# An antibody Fv against a bacterial GIY-YIG domain-containing protein

The starting design is an antibody Fv that sits across helical, strand and loop residues of a bacterial GIY-YIG domain-containing protein. All structures and binding effects described here are computer predictions, not measurements.

Target sequence: MKKGRKREWAVYILRCGDGSLYTGIAKDVAARVERHRRGKGAAYTRTHLPVRLVYQEPRRTRSSALIREAQIKRMSRSSKKKMICGRYAGIDKIQN

Starting design: VH: QITLKESGPTLVKPTQTLTLTCTVSGFSLTKRAVHWIRQPPGKALEWLGVIYIAGDSEYNAAFMSRLTITKDNSKNQVVLTMNNMDPVDTATYYCARESLVFYGFDYWGQGTLVTVSS VL: DIQMTQSPSSLSASVGDRVTITCKASQDIMEFLAWYQQKPGKAPKLLIYDASTLQTGVPDRFSGSGYGTDFTFTISSLQPEDIATYFCQQLKKLPYTFGQGTKLEIK

The predicted pose of the binder on its target:
Amino acid sequence: MKKGRKREWAVYILRCGDGSLYTGIAKDVAARVERHRRGKGAAYTRTHLPVRLVYQEPRRTRSSALIREAQIKRMSRSSKKKMICGRYAGIDKIQN
Amino acid sequence: QITLKESGPTLVKPTQTLTLTCTVSGFSLTKRAVHWIRQPPGKALEWLGVIYIAGDSEYNAAFMSRLTITKDNSKNQVVLTMNNMDPVDTATYYCARESLVFYGFDYWGQGTLVTVSS
Amino acid sequence: DIQMTQSPSSLSASVGDRVTITCKASQDIMEFLAWYQQKPGKAPKLLIYDASTLQTGVPDRFSGSGYGTDFTFTISSLQPEDIATYFCQQLKKLPYTFGQGTKLEIK
């Protein structure tokens, strides 16, 4: 039996130029965030540049990432902000 | 420990081609864009260009005709090539890493002085 | 290209003084401005990003403010180790352009 799979997916949140929050999933968050910052990402982020990564949470599978994305999108803005602030240590690791 | 280090010739003659290598450590070129910046003696910093995570590059229009930036992710190397060097190109050349979570260059190499002279 | 105009070009102050440097963008750059410190013979060091956010490990005597086109960098109480050239950089739009720098000296 093979060893368990790496966490290949992540859910991430961008803060947009107008202060709004954008939630997405990706296998490679760094490459996806770069695409957003260049204006080559989603239609929403293209019209709300500049953007910056404020949250990342690894997930094992695409299905797990999609479920978590949906949960985050249903959260209130204040709950999202609290979650984002509590995970600054994770964002610091992404910086490295 | 995150580091970037520029290497290459310190003296080139006019019309020659400059090739500089930025060797990175402590992070992956698949996770961060790298920029080249230069500083002529006593003058302001000038942004030259960037190589993106995806592997494509963008250049300052003032240098676009003679500037190429490439990378080899497996060697942790970013390479700047600048054709047709002139004495006005004398400067300290830096590579720097772009942050992912804010807009700014969070780590810089020590720089290398390139003198262009006969 | 977005031009960054920095003033003053040089500044002499005493230890303990409050030092203020300004940076003006030729067009709206929102908060996408960074401040760097460069000591002689050394690479630039990021002090402040997003106009007002201190980089990790930077002393809190350094601060920044501004939005749009007018930005201010402040050292609240100058220390001997703060001798350096300081410059701003806009990161709103390529090419990312820099101010010409302010050389700070101690009297």
């Amino acid at each position: 039996m093979k060893k368990g799979r790496k966490r290949e997916w992540a859910v991430y949140i961008l803060r947009c130029g107008d202060g709004s929050l954008y939630t997405g999933i990706a296998k490679d968050v760094a490459a996806r965030v770069e695409r957003h910052r260049r204006g080559k990402g989603a239609a929403y982020t293209r019209t709300h540049l500049p953007v910056r990564l404020v949250y990342q949470e690894p997930r094992r599978t695409r299905s797990s990432a999609l479920i978590r994305e949906a949960q985050i999108k249903r959260m209130s803005r204040s709950s999202k902000k609290k979650m984002i602030c509590g995970r600054y240590a994770g964002i610091d690791k992404i910086q490295n | 420990q995150i580091t970037l280090k520029e290497s290459g010739p310190t003296l080139v003659k006019p019309t020659q081609t400059l090739t500089l290598t930025c060797t990175v450590s402590g992070f992956s070129l698949t996770k961060r864009a790298v920029h080249w910046i230069r500083q002529p003696p006593g003058k302001a910093l000038e942004w030259l260009g960037v190589i993106y995570i995806a592997g494509d590059s963008e250049y300052n229009a003032a240098f676009m005709s003679r500037l190429t930036i490439t990378k080899d992710n497996s060697k942790n190397q970013v390479v700047l090539t600048m054709n047709n060097m002139d004495p006005v190109d004398t400067a300290t050349y830096y590579c720097a890493r772009e942050s992912l979570v804010f807009y700014g260059f969070d780590y810089w190499g020590q720089g290398t002085l390139v003198t262009v002279s006969s | 290209d977005i031009q960054m105009t920095q003033s003053p070009s040089s500044l002499s102050a005493s230890v303990g003084d409050r030092v203020t440097i300004t940076c003006k963008a030729s067009q709206d750059i929102m908060e996408f401005l960074a401040w760097y410190q460069q000591k002689p013979g050394k690479a630039p060091k990021l002090l402040i990003y997003d106009a007002s956010t201190l980089q990790t490990g930077v002393p809190d005597r350094f601060s920044g403010s501004g939005y749009g086109t007018d930005f201010t960098f402040t050292i609240s109480s100058l220390q001997p180790e703060d001798i350096a050239t300081y410059f701003c950089q806009q990161l709103k739009k390529l090419p990312y352009t820099f101010g010409q720098g302010t050389k700070l000296e101690i009297k």

Binder residues are marked HC (heavy chain) or LC (light chain), and unmarked residues belong to the target. Numbering runs sequentially along each chain rather than following an antibody scheme.

CDR-H3 occupies the middle of the interface. HC Glu98 forms a salt bridge with Arg37, which also hydrogen-bonds to the backbone of HC Ser99, HC Leu100 and HC Phe102. CDR-H2 lies along the same helix, from Ala30 to Arg38, while CDR-H1 reaches Asp28 and Gln95. The light chain covers Pro50 and meets Arg52 with the acidic LC Glu31 and LC Asp50. This design is the first running best.

## The heavy-chain loops and the target helices

The mutant HC Ile53→Val/HC Arg97→Lys ranks far worse than the starting design. HC Ile53 rests against Ala30, Ala31 and Glu34, and HC Arg97 hydrogen-bonds to the Gln95 backbone. Both mutations are conservative but shorten the side chain's reach. The mutant cannot be placed reliably on the target, and either change could be responsible.

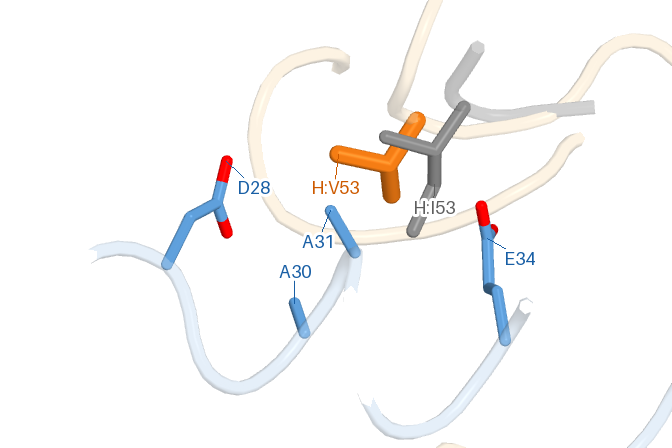
HC Ile53→Val near Ala30, Ala31 and Glu34, with the old side chain in gray, the new one in orange and target residues in blue. In every panel, a dashed line is a polar contact in that particular model; the text counts only contacts that most of the models share.

HC Ser99→Arg is predicted to diminish binding sharply. The serine binds Arg37 through its backbone, which arginine could do in principle, yet no dependable binding mode emerges. A long, positive side chain probably does not fit this central part of the loop.

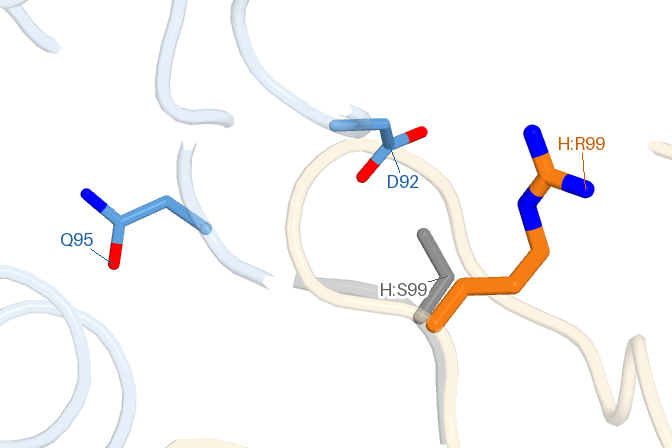
HC Ser99→Arg with target residues Asp92 and Gln95.

With HC Arg32→Thr/LC Lys92→Phe, the prediction comes out about level, and the running best is unchanged. The threonine only grazes Gln95, giving up the arginine's hydrogen bonds to the Ile94 and Gln95 backbone, and the phenylalanine loses the lysine's contact with Pro50. New backbone hydrogen bonds from HC Glu98 and HC Leu100 to Gln95 may offset the losses.

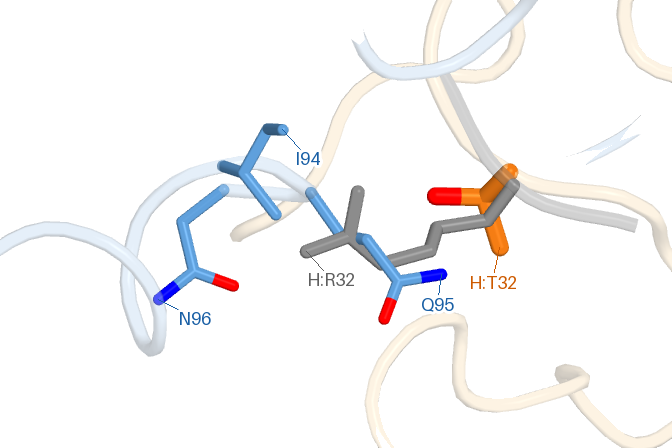
HC Arg32→Thr beside Ile94, Gln95 and Asn96.

HC Tyr52→Val/HC Tyr107→Thr scores far below the running best. The HC Tyr52 ring lies against Glu34 and Arg38, whereas HC Tyr107 merely brushes Asn96. Losing the broad ring on the helix seems the likelier cause, but the mutant's placement is uncertain and the mutations are not tested separately.

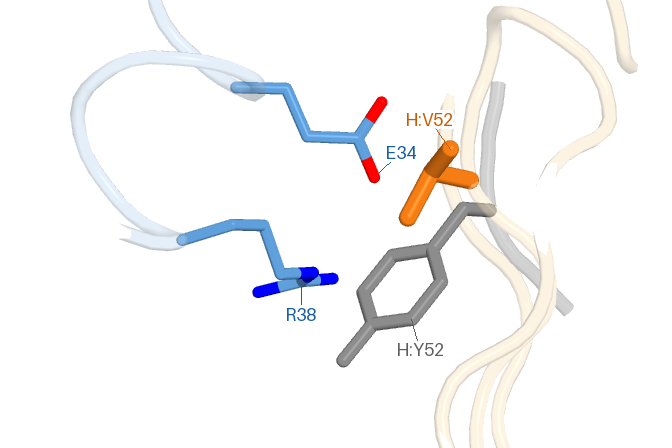
HC Tyr52→Val next to Glu34 and Arg38.

HC Ile53→Leu/LC Tyr96→Trp underperforms badly in silico. Leucine moves the branch point of the side chain that fits against Ala30 and Ala31. LC Tyr96 has no stable target contact, though a larger ring could disturb neighbouring loops. Without a trustworthy model of the complex, both explanations stay open.

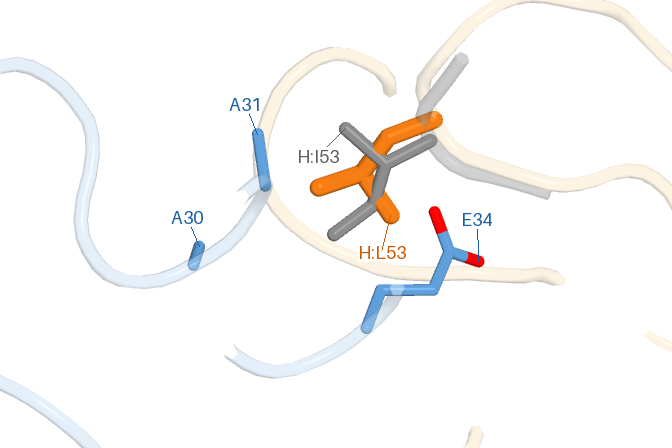
HC Ile53→Leu with Ala30, Ala31 and Glu34.

## The periphery and Gln95

LC Tyr96→Arg comes out ahead in the prediction and becomes the running best. Neither side chain makes a lasting contact with the target, and the only change elsewhere is that HC Phe102 leaves Gln95. The contacts do not explain this gain.

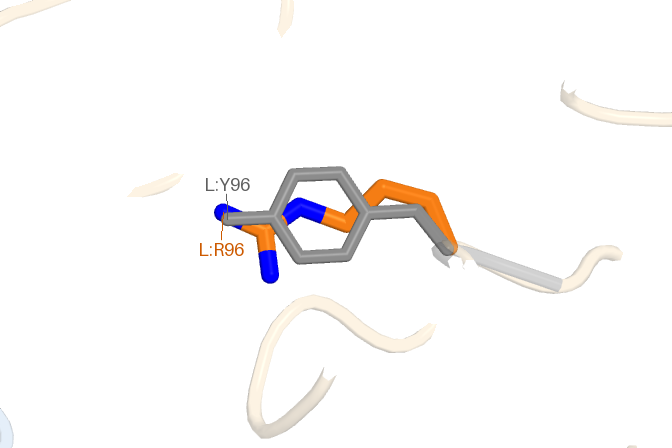
LC Tyr96→Arg, with no target residue near enough to be drawn.

Adding HC Arg32→Tyr/HC Glu58→Asp is predicted to boost binding, and both mutations are carried forward. The tyrosine stays against Gln95 without the arginine's hydrogen bonds, while HC Lys31 leaves Asp28 and Ala30 and bonds to Gln95 through its backbone. HC Asp58 forms a salt bridge with Arg38, which the glutamate hardly touched. The gain could come from that ion pair or from the ring on Gln95.

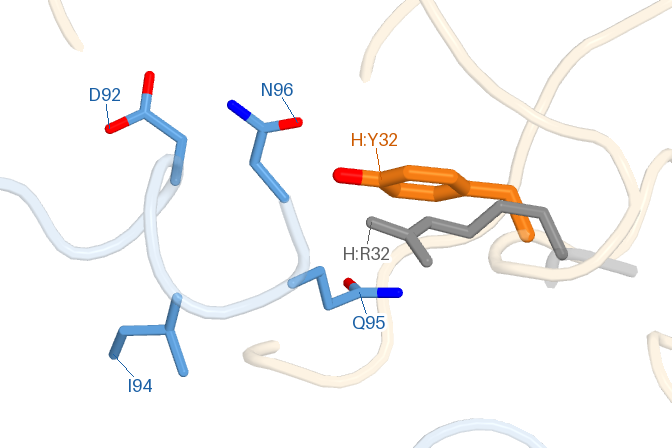
HC Arg32→Tyr near Asp92, Ile94, Gln95 and Asn96.

## Around Arg37 and Arg52

HC Phe102→Glu ranks far worse than the new running best. The position loses its backbone hydrogen bond to Arg37, and the glutamate makes only glancing contact with Arg37 and Arg52. The salt bridge from HC Asp58 to Arg38 also disappears. Nearby arginines do not guarantee an acid a partner, and the phenyl ring may be needed to hold the loop in shape.

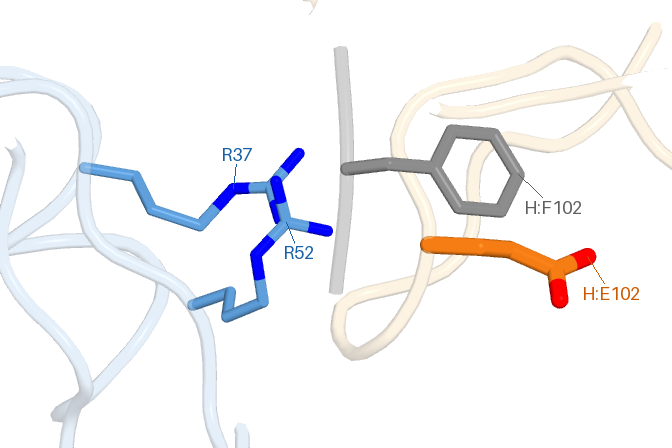
HC Phe102→Glu with Arg37 and Arg52.

The prediction puts LC Asp50→Arg far behind. A salt bridge to Arg52 gives way to a positive charge right beside it, so repulsion is the likely cause. The disturbance also spreads: HC Phe102 loses its bond to Arg37, and LC Arg96 comes close to that like-charged residue.

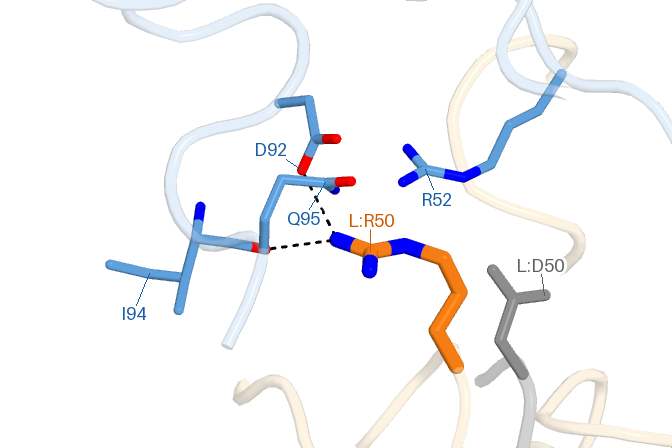
LC Asp50→Arg with Arg52, Asp92, Ile94 and Gln95.

## CDR-H3 and its neighbours

For HC Ile53→Leu/HC Leu100→Ile, predicted binding drops steeply. HC Leu100 nestles among Ala30, Val33, Glu34, Arg37 and Gln95, and its backbone bonds to Arg37, Leu53 and Gln95. Isoleucine keeps only the Ala30 contact and the Arg37 bond. Meanwhile, HC Leu53 loses Ala31, and HC Ala54 no longer bonds to Glu34. Both swaps preserve size and hydrophobicity, which suggests that shape matters at one or both sites.

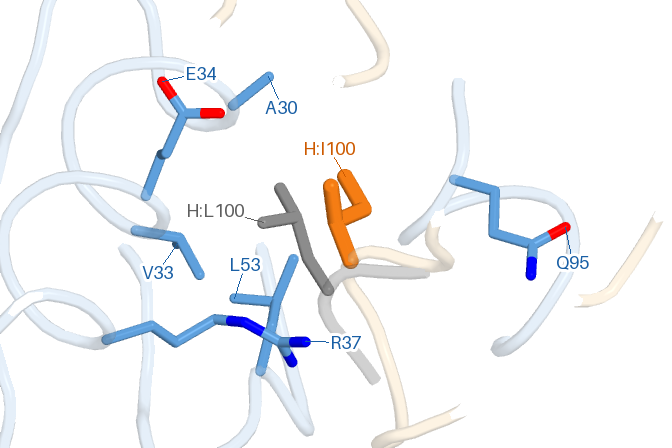
HC Leu100→Ile among Ala30, Val33, Glu34, Arg37, Leu53 and Gln95.

HC Ser99→Arg/LC Met30→Ile scores far below the running best. Here HC Ser99 hydrogen-bonds to Gln95 as well as Arg37, while LC Met30 only skims Leu49 and Pro50. The mutant has no well-defined placement, as with HC Ser99→Arg alone, so the arginine is probably enough to explain the result.

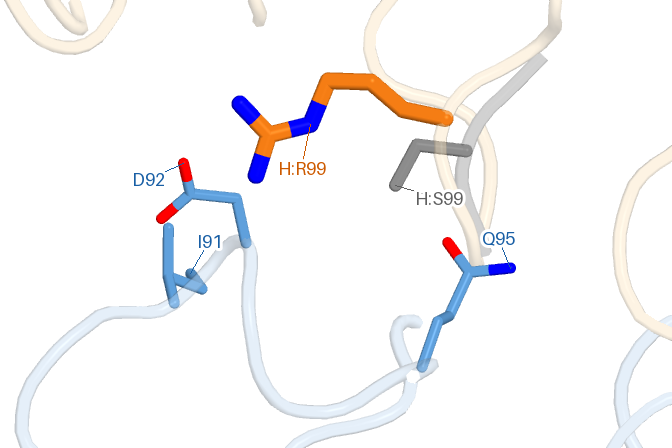
HC Ser99→Arg overlaid on the earlier design's pose, near Ile91, Asp92 and Gln95.

HC Ser99→Thr/HC Tyr103→Leu outperforms the running best in silico and replaces it. Threonine adds just a methyl group and keeps the serine's bonds to Arg37 and Gln95. Leucine gives up the tyrosine's hydrogen bond to the Val51 backbone but lies against Arg52 in addition to Arg37 and Pro50. LC Met30 settles on Gly17, and LC Phe32 on Arg52. Closer nonpolar packing may explain the gain, though neither mutation can be credited alone.

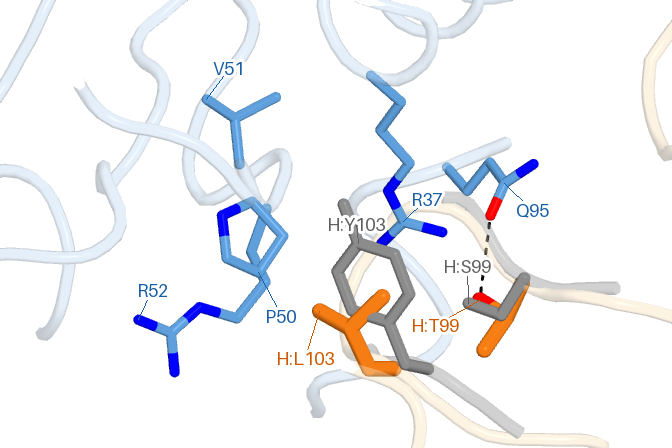
HC Ser99→Thr/HC Tyr103→Leu with Arg37, Pro50, Val51, Arg52 and Gln95.

Against this running best, HC Tyr32→Arg/HC Leu100→Arg comes out far behind in the prediction. The mutant removes the ring on Gln95 and puts a charge where leucine meets the nonpolar Ala30 and Val33, and no reliable complex results. Earlier designs accommodate HC Arg32, so suspicion falls mainly on HC Arg100.

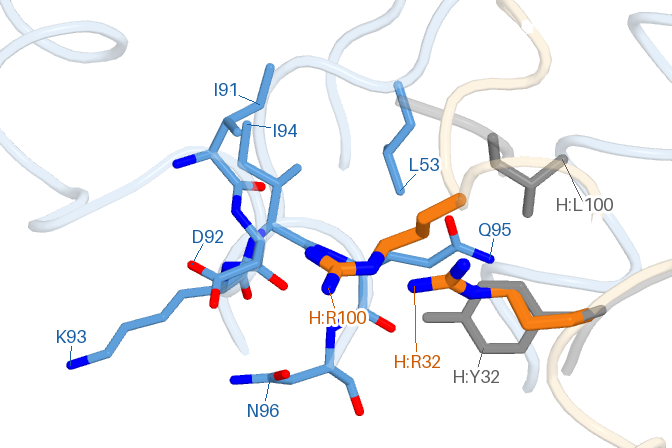
HC Tyr32→Arg/HC Leu100→Arg overlaid on the earlier pose, with Leu53 and Ile91 through Asn96.

## CDR-H2 and the helix from Ala30 to Arg38

HC Tyr52→Asn/HC Leu100→Ile is predicted to diminish binding greatly. Asparagine offers much less surface than the ring covering Glu34 and Arg38, and isoleucine reshapes the side chain on Ala30 and Val33. The new contacts cannot be assigned with confidence. Both positions also change in earlier low-ranking mutants, but never alone.

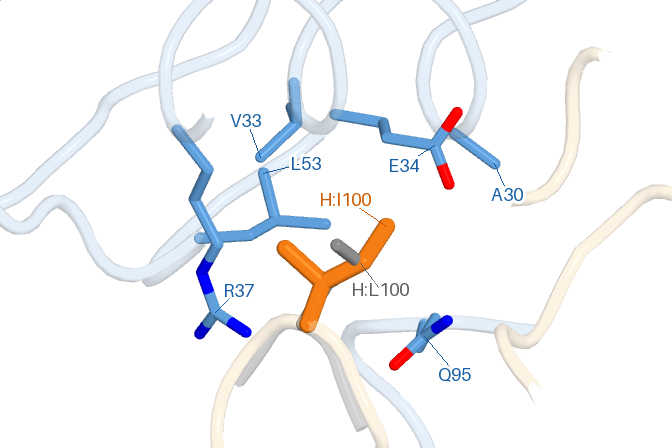
HC Leu100→Ile overlaid on the earlier pose, among Ala30, Val33, Arg37 and Gln95.

HC Ile53→Arg/LC Thr56→Val underperforms by a wide margin in silico. LC Thr56 has only a marginal contact with Ile91, whereas HC Ile53 sits directly on the helix. The mutant finds no convincing position, plausibly because a long, charged side chain suits the small nonpolar patch at Ala30 and Ala31 poorly.

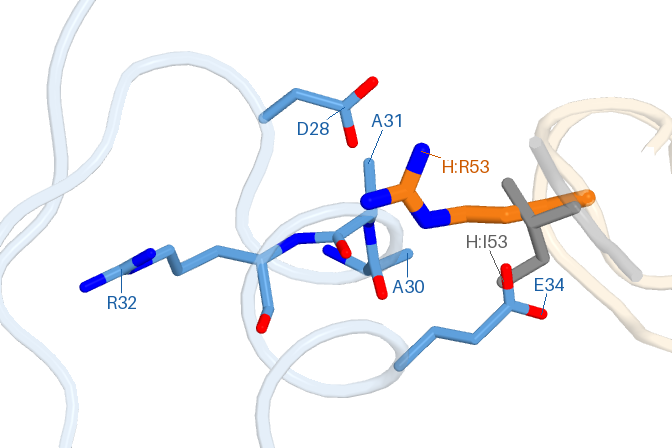
HC Ile53→Arg overlaid on the earlier pose, near Asp28, Ala30, Ala31 and Glu34.

The single mutation HC Asp56→Trp ranks far worse than the running best. It replaces the salt-bridge partner of Arg38 with a bulky, neutral ring, and the binding mode becomes uncertain. Lost charge pairing, crowding or both may be responsible.

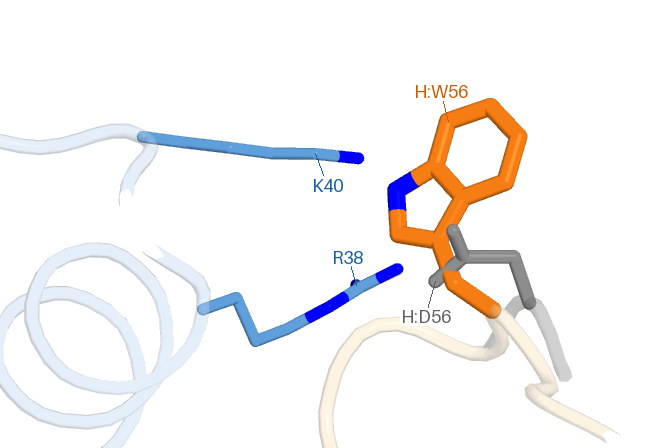
HC Asp56→Trp overlaid on the earlier pose, beside Arg38 and Lys40.

HC Ile53→Lys scores far below the running best. The isoleucine's fit against Ala30, Ala31 and Glu34 gives way to a complex that cannot be modelled reliably. This mutation stands alone, so it shows that the position itself is sensitive. Compact nonpolar packing appears to be worth more than a possible ion pair with Glu34.

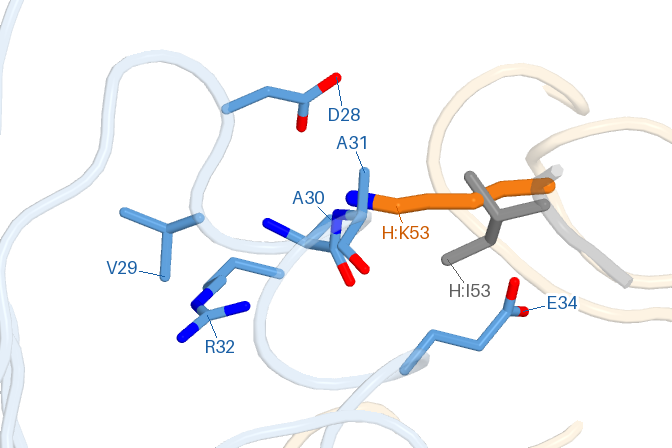
HC Ile53→Lys overlaid on the earlier pose, with Asp28, Ala30, Ala31 and Glu34.

## The whole interface

The best design overall carries HC Arg32→Tyr/HC Glu58→Asp/HC Ser99→Thr/HC Tyr103→Leu/LC Tyr96→Arg. It ranks far better than the starting design, and its interface is predicted with confidence.

Final design: VH: QITLKESGPTLVKPTQTLTLTCTVSGFSLTKYAVHWIRQPPGKALEWLGVIYIAGDSDYNAAFMSRLTITKDNSKNQVVLTMNNMDPVDTATYYCARETLVFLGFDYWGQGTLVTVSS VL: DIQMTQSPSSLSASVGDRVTITCKASQDIMEFLAWYQQKPGKAPKLLIYDASTLQTGVPDRFSGSGYGTDFTFTISSLQPEDIATYFCQQLKKLPRTFGQGTKLEIK

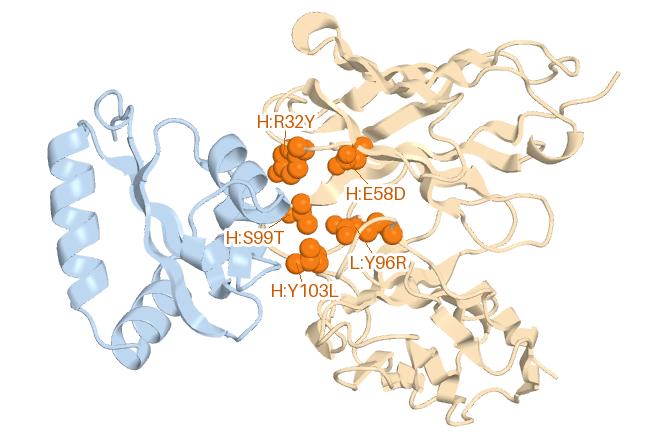
The final complex, with the target in pale blue, the binder in pale orange and side chains that differ from the start as orange spheres.

The predictions favor acidic partners for the target's arginines: HC Glu98 for Arg37, HC Asp56 for Arg38, and LC Glu31 and LC Asp50 for Arg52. HC Asp58 is retained, although its salt bridge does not persist in the final model, and LC Arg96 helps for reasons the contacts leave unclear.

At the centre, they favor a CDR-H3 whose backbone holds Arg37, with a small hydroxyl side chain at HC position 99, leucine at HC position 100 and phenylalanine at HC position 102. Nonpolar and aromatic residues surround it: HC Ile53 on Ala30 and Ala31, HC Tyr52 across Glu34 and Arg38, HC Tyr32 and HC Val101 on Gln95, and HC Leu103 and LC Phe32 over Pro50 and Arg52.

The clearest things to avoid in these predictions are a positive charge at HC positions 53 and 99 or LC position 50, glutamate in place of HC Phe102, and a bulky ring in place of HC Asp56. Paired mutations also argue, less directly, against shrinking HC Tyr52, putting a charge at HC position 100, or exchanging HC Ile53 or HC Leu100 for even closely related aliphatic residues.